A glycine, the residue with no side chain, sits in a loop at the heart of this site, flanked by helices rich in arginine. The target is a helix-turn-helix transcriptional regulator from Pseudomonadota, and the binder is a 71-residue miniprotein.

Target sequence: MKKKSSTLFGRRLREARLRFGIPQDKLGVRIGLDEHTASARISRYETGENEPPFGTAVNLAEVLCLPAAYFYCEDDELAELVLAWPHLSPAVRKKIKALIPTGLVDQ

Starting binder: SLSEKEVKERIKRALENLKKWYPDDPERVKKAEEILKKAKPEYLQDVIEYLFEGGLGFPPNGDVPYEYLNQ

Here is the predicted structure of the unmutated complex.
Amino acid sequence: MKKKSSTLFGRRLREARLRFGIPQDKLGVRIGLDEHTASARISRYETGENEPPFGTAVNLAEVLCLPAAYFYCEDDELAELVLAWPHLSPAVRKKIKALIPTGLVDQ
Amino acid sequence: SLSEKEVKERIKRALENLKKWYPDDPERVKKAEEILKKAKPEYLQDVIEYLFEGGLGFPPNGDVPYEYLNQ
């Protein structure tokens, strides 16, 4: 296994970037990093050597077309649902919400 | 283990993404194709990840670990 991230954020970012199919340098440029340092900066986020500020995390999420919450979601099953959520139809979202016990929301 | 069909599909997707992100660098895509076709199936994902980690040049066979490739 290549260099493993020491952070949840870094692992989520690397998985999302590779799923999206964008190289590190191009992702960095799209969030406004200098083209000559973009690859190294993204690499440090993915390994956990640097933690990006939240604004940077939002920009990464926007480029990767996913909710920023994904980067902070410890539970793998919930993270999978977070990734799926923007792609669900309103009808499917309504069915999912209907499965949630009403008392959980009104507490 | 991956089937031959799965290997070909993964290589195709990787090359399409490289063409998308490096439209003015056909030599990079050509070198990537040569490397990906040599990748052992068990290391295909590692080779793909390697090709997507840096923006530096693509010397054939020099930058990808030798053990990942059929030669």
């Amino acid at each position: 296994m290549k260099k493993k991230s020491s952070t949840l954020f870094g692992r989520r970012l690397r998985e999302a970037r590779l799923r999206f199919g964008i190289p590190q340098d191009k992702l960095g440029v799209r969030i406004g990093l200098d083209e000559h340092t973009a690859s190294a900066r993204i690499s440090r986020y993915e390994t956990g050597e640097n933690e990006p500020p939240f604004g940077t995390a939002v920009n990464l999420a926007e480029v990767l077309c996913l909710p920023a919450a994904y980067f902070y979601c410890e539970d793998d099953e919930l993270a999978e649902l977070v990734l799926a959520w923007p792609h669900l139809s309103p009808a499917v979202r309504k069915k999912i919400k209907a499965l949630i016990p009403t008392g959980l929301v009104d507490q | 283990s991956l089937s031959e069909k799965e290997v070909k599909e993964r290589i195709k997707r990787a090359l399409e993404n490289l063409k998308k992100w490096y439209p003015d660098d056909p030599e990079r895509v050509k070198k990537a194709e040569e490397i990906l076709k040599k990748a052992k199936p068990e290391y295909l994902q590692d080779v793909i990840e390697y090709l997507f980690e840096g923006g530096l040049g693509f010397p054939p066979n020099g930058d990808v670990p030798y053990e990942y490739l059929n030669q």

All structures and binding effects here are computed rather than measured. Each round makes one or more substitutions in the template, the best design so far.

## Round 1: position 22

Binder Tyr22, in a loop, rests against target Pro23, Asp25 and Lys26 and hydrogen-bonds to Asp25. I'm curious: does tryptophan in place of Tyr22 leave the target more firmly bound in the model?

No, far less firmly, and no reliable pose emerges. The larger ring probably cannot reproduce the tyrosine's fit and hydrogen bond.

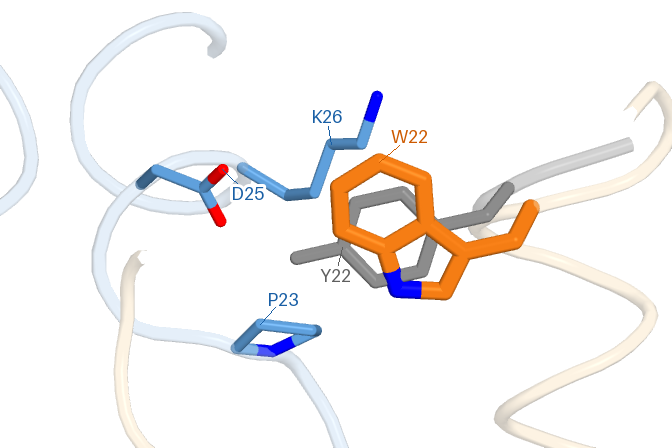
Tryptophan in place of Tyr22 beside target Pro23, Asp25 and Lys26, with the old side chain gray, the new one orange and target residues blue. The close-ups each come from a single predicted structure, whose polar contacts are dashed; the text goes by what most predictions agree on, which may be fewer bonds.

## Round 2: position 53

Binder Glu53, in helix 3, forms a salt bridge with target Arg14, lies against Gln24 and makes a backbone hydrogen bond to Ser39. Is threonine in place of Glu53 tolerated without loss of predicted affinity?

No, the predicted loss is large, and the binder cannot be placed with confidence. Short, neutral threonine presumably leaves the arginine without a charged partner here.

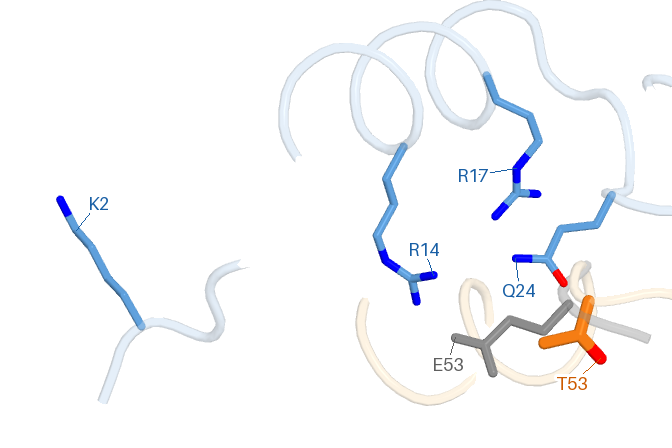
Threonine in place of Glu53, with target Lys2, Arg14, Arg17 and Gln24.

## Round 3: position 61

Binder Asn61 lies in a loop, with no lasting target contact. Is the variant with lysine in place of Asn61 predicted to bind more tightly?

Yes, more tightly, and it becomes the template. The lysine also makes no lasting contact, but binder Glu53 gains a salt bridge to target Lys2, and binder Leu56 settles against target His36. The benefit may therefore be indirect.

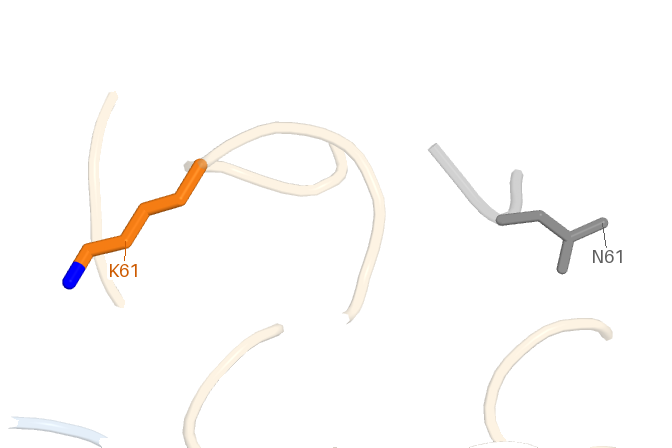
Lysine in place of Asn61, with the old binder overlaid on the new pose and no target residue near enough to draw.

## Round 4: position 22

Binder Tyr22 touches target Pro23 and Lys26 and hydrogen-bonds to Asp25. Would you expect phenylalanine in place of Tyr22 to give a firmer modelled hold?

The predicted hold is far weaker, with no trustworthy pose. Phenylalanine lacks only the hydroxyl, which suggests that the bond to Asp25 matters.

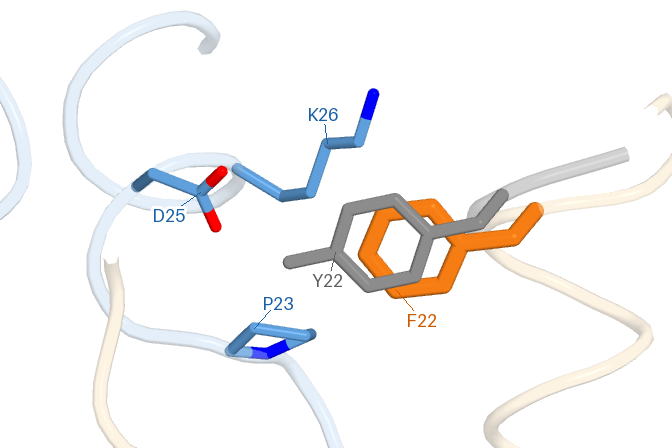
Phenylalanine in place of Tyr22, with target Pro23, Asp25 and Lys26.

## Round 5: positions 13 and 55

Binder Arg13, in helix 1, hydrogen-bonds to the backbone of target Arg19, while binder Gly55, in a loop, grazes Ser39. Does predicted affinity survive serine in place of Arg13 together with asparagine in place of Gly55?

No, predicted affinity falls. Serine loses the bond, probably being too short, and asparagine still only grazes Ser39. Binder Glu53 trades target Lys2 for Lys3, while binder Gly54 and Leu56 let go of target Ser39 and His36. Either substitution could be responsible.

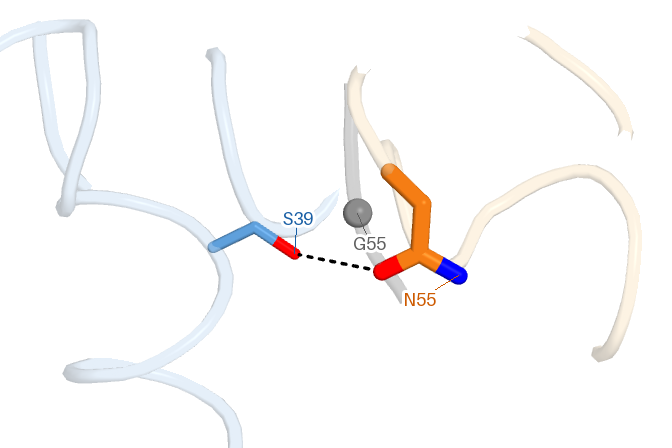
Asparagine in place of Gly55, beside target Ser39.

## Round 6: positions 53 and 71

Binder Glu53 now pairs with target Lys2 and Arg14 and touches Gln24, while the binder's terminal Gln71 has no stable contact. Do aspartate in place of Glu53 and asparagine in place of Gln71 tighten predicted binding?

No, it is about as tight, so the template stays. Asp53 keeps Arg14 and Gln24 and swaps Lys2 for a salt bridge with Arg17, but lies near the like charge of target Glu46. These effects may cancel. Asn71 remains unengaged.

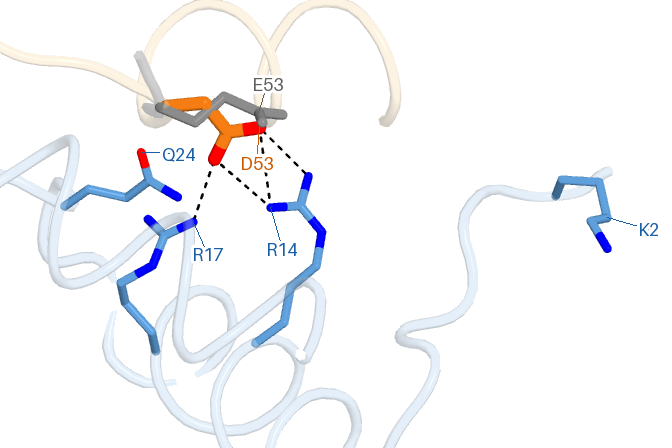
Aspartate in place of Glu53, with target Lys2, Arg14, Arg17 and Gln24.

## Round 7: positions 35 and 53

Binder Ile35, in helix 2, makes no lasting target contact, and Glu53 still meets target Lys2, Arg14 and Gln24. What do you think: do leucine in place of Ile35 and aspartate in place of Glu53 give a firmer predicted grip?

Yes, firmer, and both substitutions enter the template. Asp53 makes the same contacts as in round 6, Leu35 stays off the target, and binder Gly54 and Leu56 release target Ser39 and His36. The contacts do not explain the gain. Leucine may help the binder's own packing, but it is never tested alone.

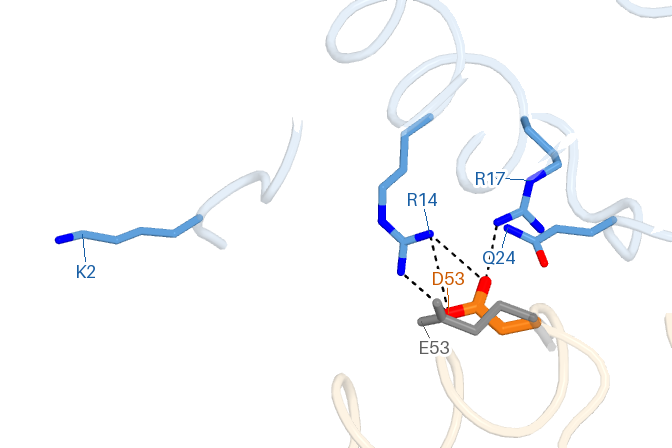
Aspartate in place of Glu53, shown with target Lys2, Arg14, Arg17 and Gln24.

## Round 8: position 52

Binder Phe52, in helix 3, covers target Gly21, Ile22 and Pro23, and makes backbone hydrogen bonds with Arg17 and Gln24. Is tyrosine in place of Phe52 tolerated without loss of predicted affinity?

No, predicted affinity drops sharply. Tyrosine keeps the backbone bonds and Gly21 but leaves Ile22 and Pro23 for Leu18. Binder Arg13 and Asn17 also lose target Arg19 and Gly21. The hydroxyl likely fits poorly in this nonpolar spot, displacing the ring.

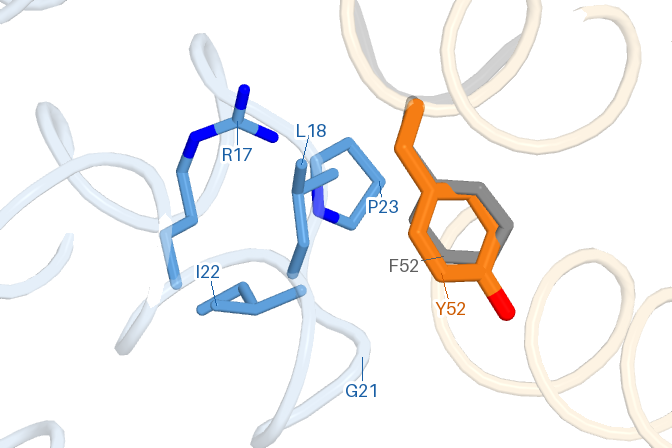
Tyrosine in place of Phe52, with target Arg17, Leu18, Gly21, Ile22 and Pro23.

## Round 9: positions 53 and 61

Binder Asp53 bridges target Arg14 and Arg17 and touches Gln24, while binder Lys61 just brushes Gln24 and Ser39. Is the variant with tyrosine in place of Asp53 and histidine in place of Lys61 predicted to bind more tightly?

No, far less tightly, and its pose is uncertain. Losing the acid is a plausible cause, as in round 2, though the histidine may contribute.

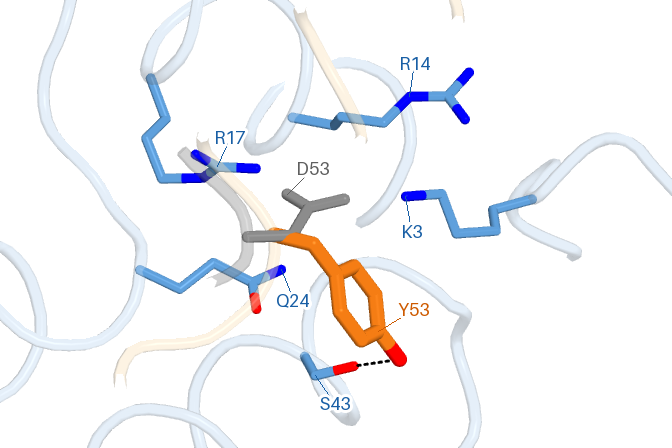
Tyrosine in place of Asp53, with target Lys3, Arg14, Arg17, Gln24 and Ser43.

## Round 10: position 22

In the present template, binder Tyr22 lies against target Pro23, Asp25 and Lys26, hydrogen-bonding to Asp25. I wonder, does phenylalanine in place of Tyr22 strengthen the modelled hold in this setting?

No, it weakens it greatly. This time there is a pose to inspect: the ring keeps Pro23 and Lys26 but loses Asp25. Packing alone apparently cannot make up for the missing hydroxyl.

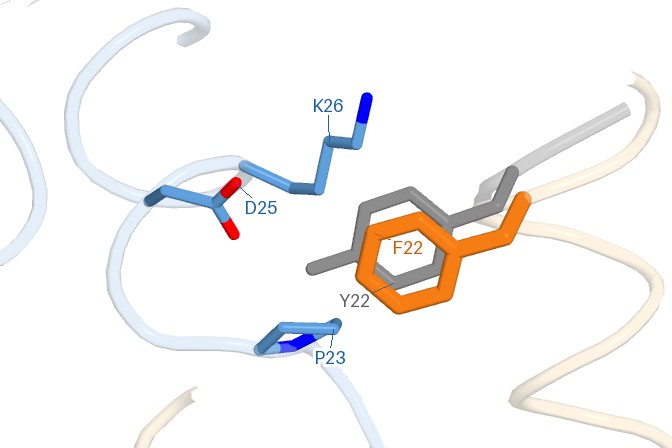
Phenylalanine in place of Tyr22, near target Pro23, Asp25 and Lys26.

## Round 11: position 52

Binder Phe52 sits over target Gly21, Ile22 and Pro23. Is methionine in place of Phe52 tolerated without loss of predicted affinity?

Yes, predicted affinity is about unchanged, and the template keeps phenylalanine. Methionine preserves that packing and the backbone bonds, and also reaches Leu18. The position seems to need a well-fitting nonpolar side chain, which need not be aromatic.

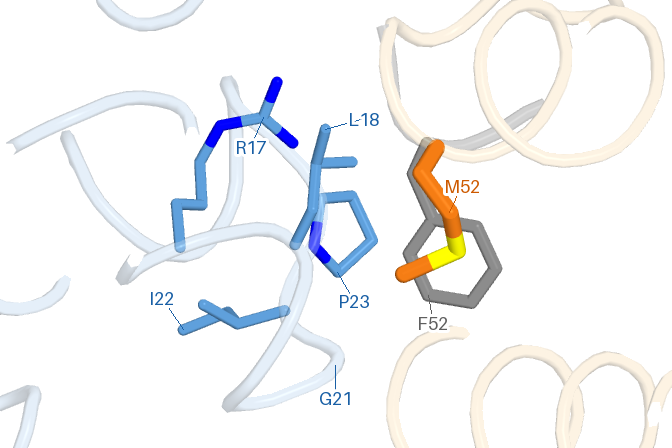
Methionine in place of Phe52, with target Arg17, Leu18, Gly21, Ile22 and Pro23.

## Round 12: positions 21 and 52

Binder Trp21, in helix 1, spreads across target Ile22, Pro23, Lys26 and Arg30. It hydrogen-bonds to the backbone of Gly21 and makes a backbone bond with Lys26. Binder Phe52 covers the same target loop. Do tyrosine in place of Trp21 and aspartate in place of Phe52 tighten predicted binding?

No, it is far looser, and the pose shifts. Tyr21 touches the loop and Lys26 but loses Arg30 and the hydrogen bonds. Asp52 retains only the backbone bond to Arg17, and binder Glu49 leaves target Leu18. A charge probably suits this nonpolar patch badly, but either substitution could do harm.

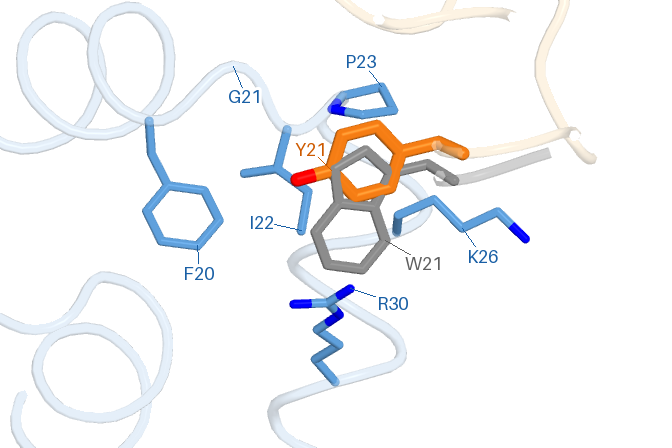
Tyrosine in place of Trp21, with target Phe20, Gly21, Ile22, Pro23, Lys26 and Arg30.

## Round 13: position 49

Binder Glu49, in helix 3, forms a salt bridge with target Arg14 and leans on Leu18. What is your guess: does aspartate in place of Glu49 leave the target more firmly bound in the model?

No, far less firmly. Leu18 stays in contact, but the salt bridge disappears. With the same charge on a chain one carbon shorter, aspartate apparently cannot reach.

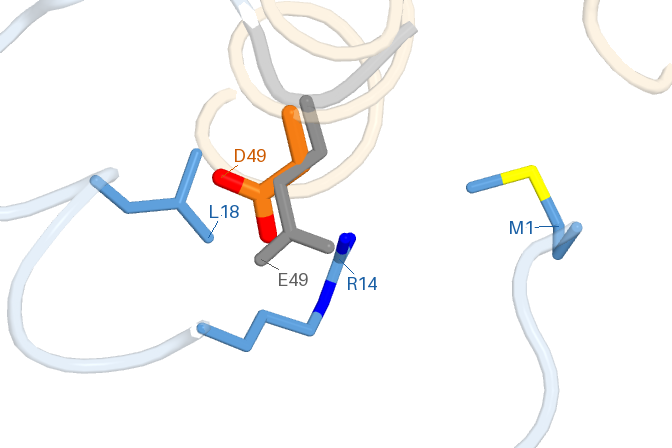
Aspartate in place of Glu49, with target Met1, Arg14 and Leu18.

## Round 14: positions 17 and 45

Binder Asn17, in helix 1, rests on target Gly21, while binder Gln45, in helix 3, has no lasting contact. Is predicted affinity preserved with phenylalanine in place of Asn17 and histidine in place of Gln45?

No, predicted affinity declines. Phe17 still touches Gly21 and His45 stays unengaged, but binder Arg13 loses its bond to target Arg19. The bulky ring may disturb that neighbour, though the histidine cannot be ruled out.

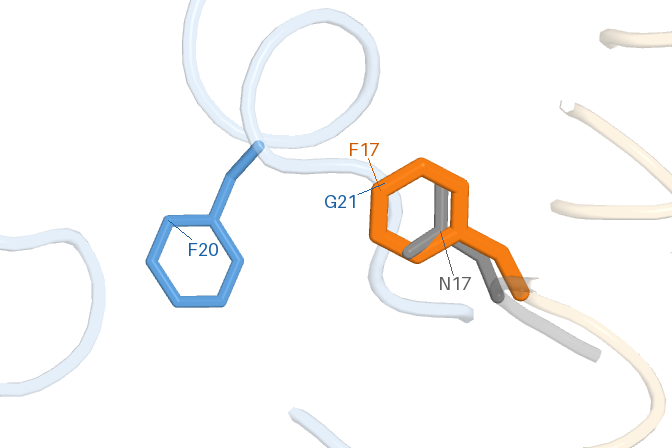
Phenylalanine in place of Asn17, beside target Phe20 and Gly21.

## Round 15: positions 21 and 49

Binder Trp21 holds the target loop, Lys26 and Arg30, while binder Glu49 engages Arg14 and Leu18. Is the variant with tyrosine in place of both Trp21 and Glu49 predicted to bind more tightly?

No, far less tightly, and no dependable pose is found. Tyrosine cannot supply the salt bridge that round 13 suggests is needed, and the smaller ring at position 21 may add to the loss.

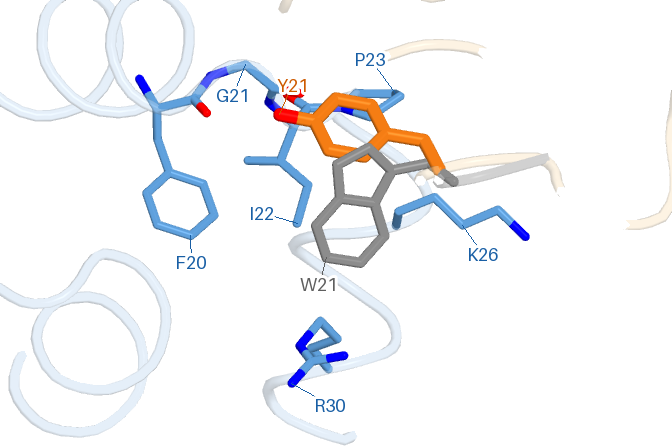
Tyrosine in place of Trp21, with the variant overlaid on the earlier design's pose near target Gly21, Ile22, Pro23, Lys26 and Arg30.

## Round 16: positions 45 and 52

Binder Gln45 is free of steady contacts, and Phe52 covers target Gly21, Ile22 and Pro23. Would you expect histidine in place of Gln45 with tyrosine in place of Phe52 to firm up the modelled hold?

The predicted hold is far weaker. His45 makes no lasting contact, and the changes of round 8 recur: Tyr52 trades Ile22 and Pro23 for Leu18, and binder Arg13 and Asn17 disengage. Tyrosine alone is likely enough to explain the loss.

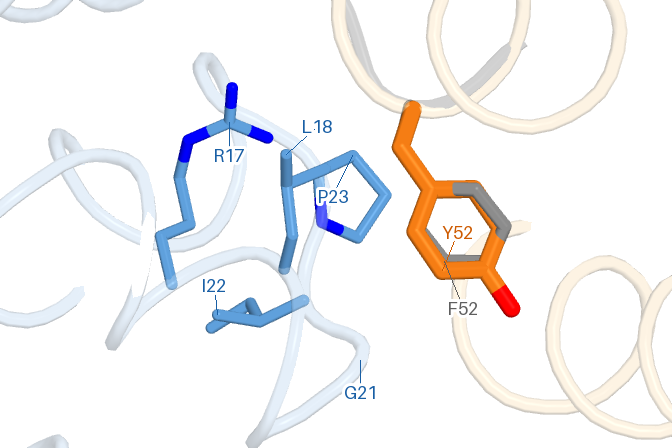
Tyrosine in place of Phe52, near target Arg17, Leu18, Gly21, Ile22 and Pro23.

## What the target asks of a binder

The best design is the template from round 7, carrying Leu35, Asp53 and Lys61. It has a confidently modelled interface and is predicted to bind far better than the starting design.

Final binder: SLSEKEVKERIKRALENLKKWYPDDPERVKKAEELLKKAKPEYLQDVIEYLFDGGLGFPPKGDVPYEYLNQ

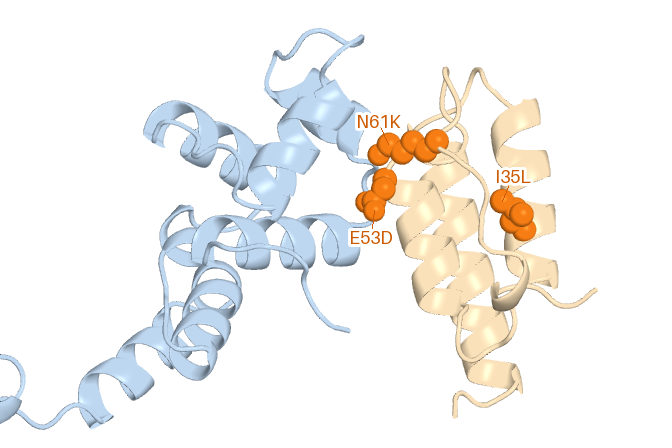
The final complex, with the target pale blue, the binder pale orange and side chains that differ from the start as orange spheres.

The predictions favor nonpolar cover for the target's loop from Gly21 to Pro23. Phenylalanine or methionine serves at binder position 52, alongside tryptophan at 21, although that tryptophan is only ever replaced in combination. Binder position 22 favors tyrosine, whose hydroxyl reaches target Asp25.

Facing target Arg14 and Arg17, the predictions favor acids of suitable length: glutamate at binder position 49, and aspartate or glutamate at 53. More tentatively, they favor keeping binder Arg13 and Asn17 at the edge of the site. Leu35 and Lys61 are worth retaining too, though any help they give seems indirect.

The changes to avoid, by these predictions, are a hydroxyl or probably a charge at binder position 52, phenylalanine or tryptophan at 22, a shortened acid at 49, and the loss of negative charge at 49 or 53.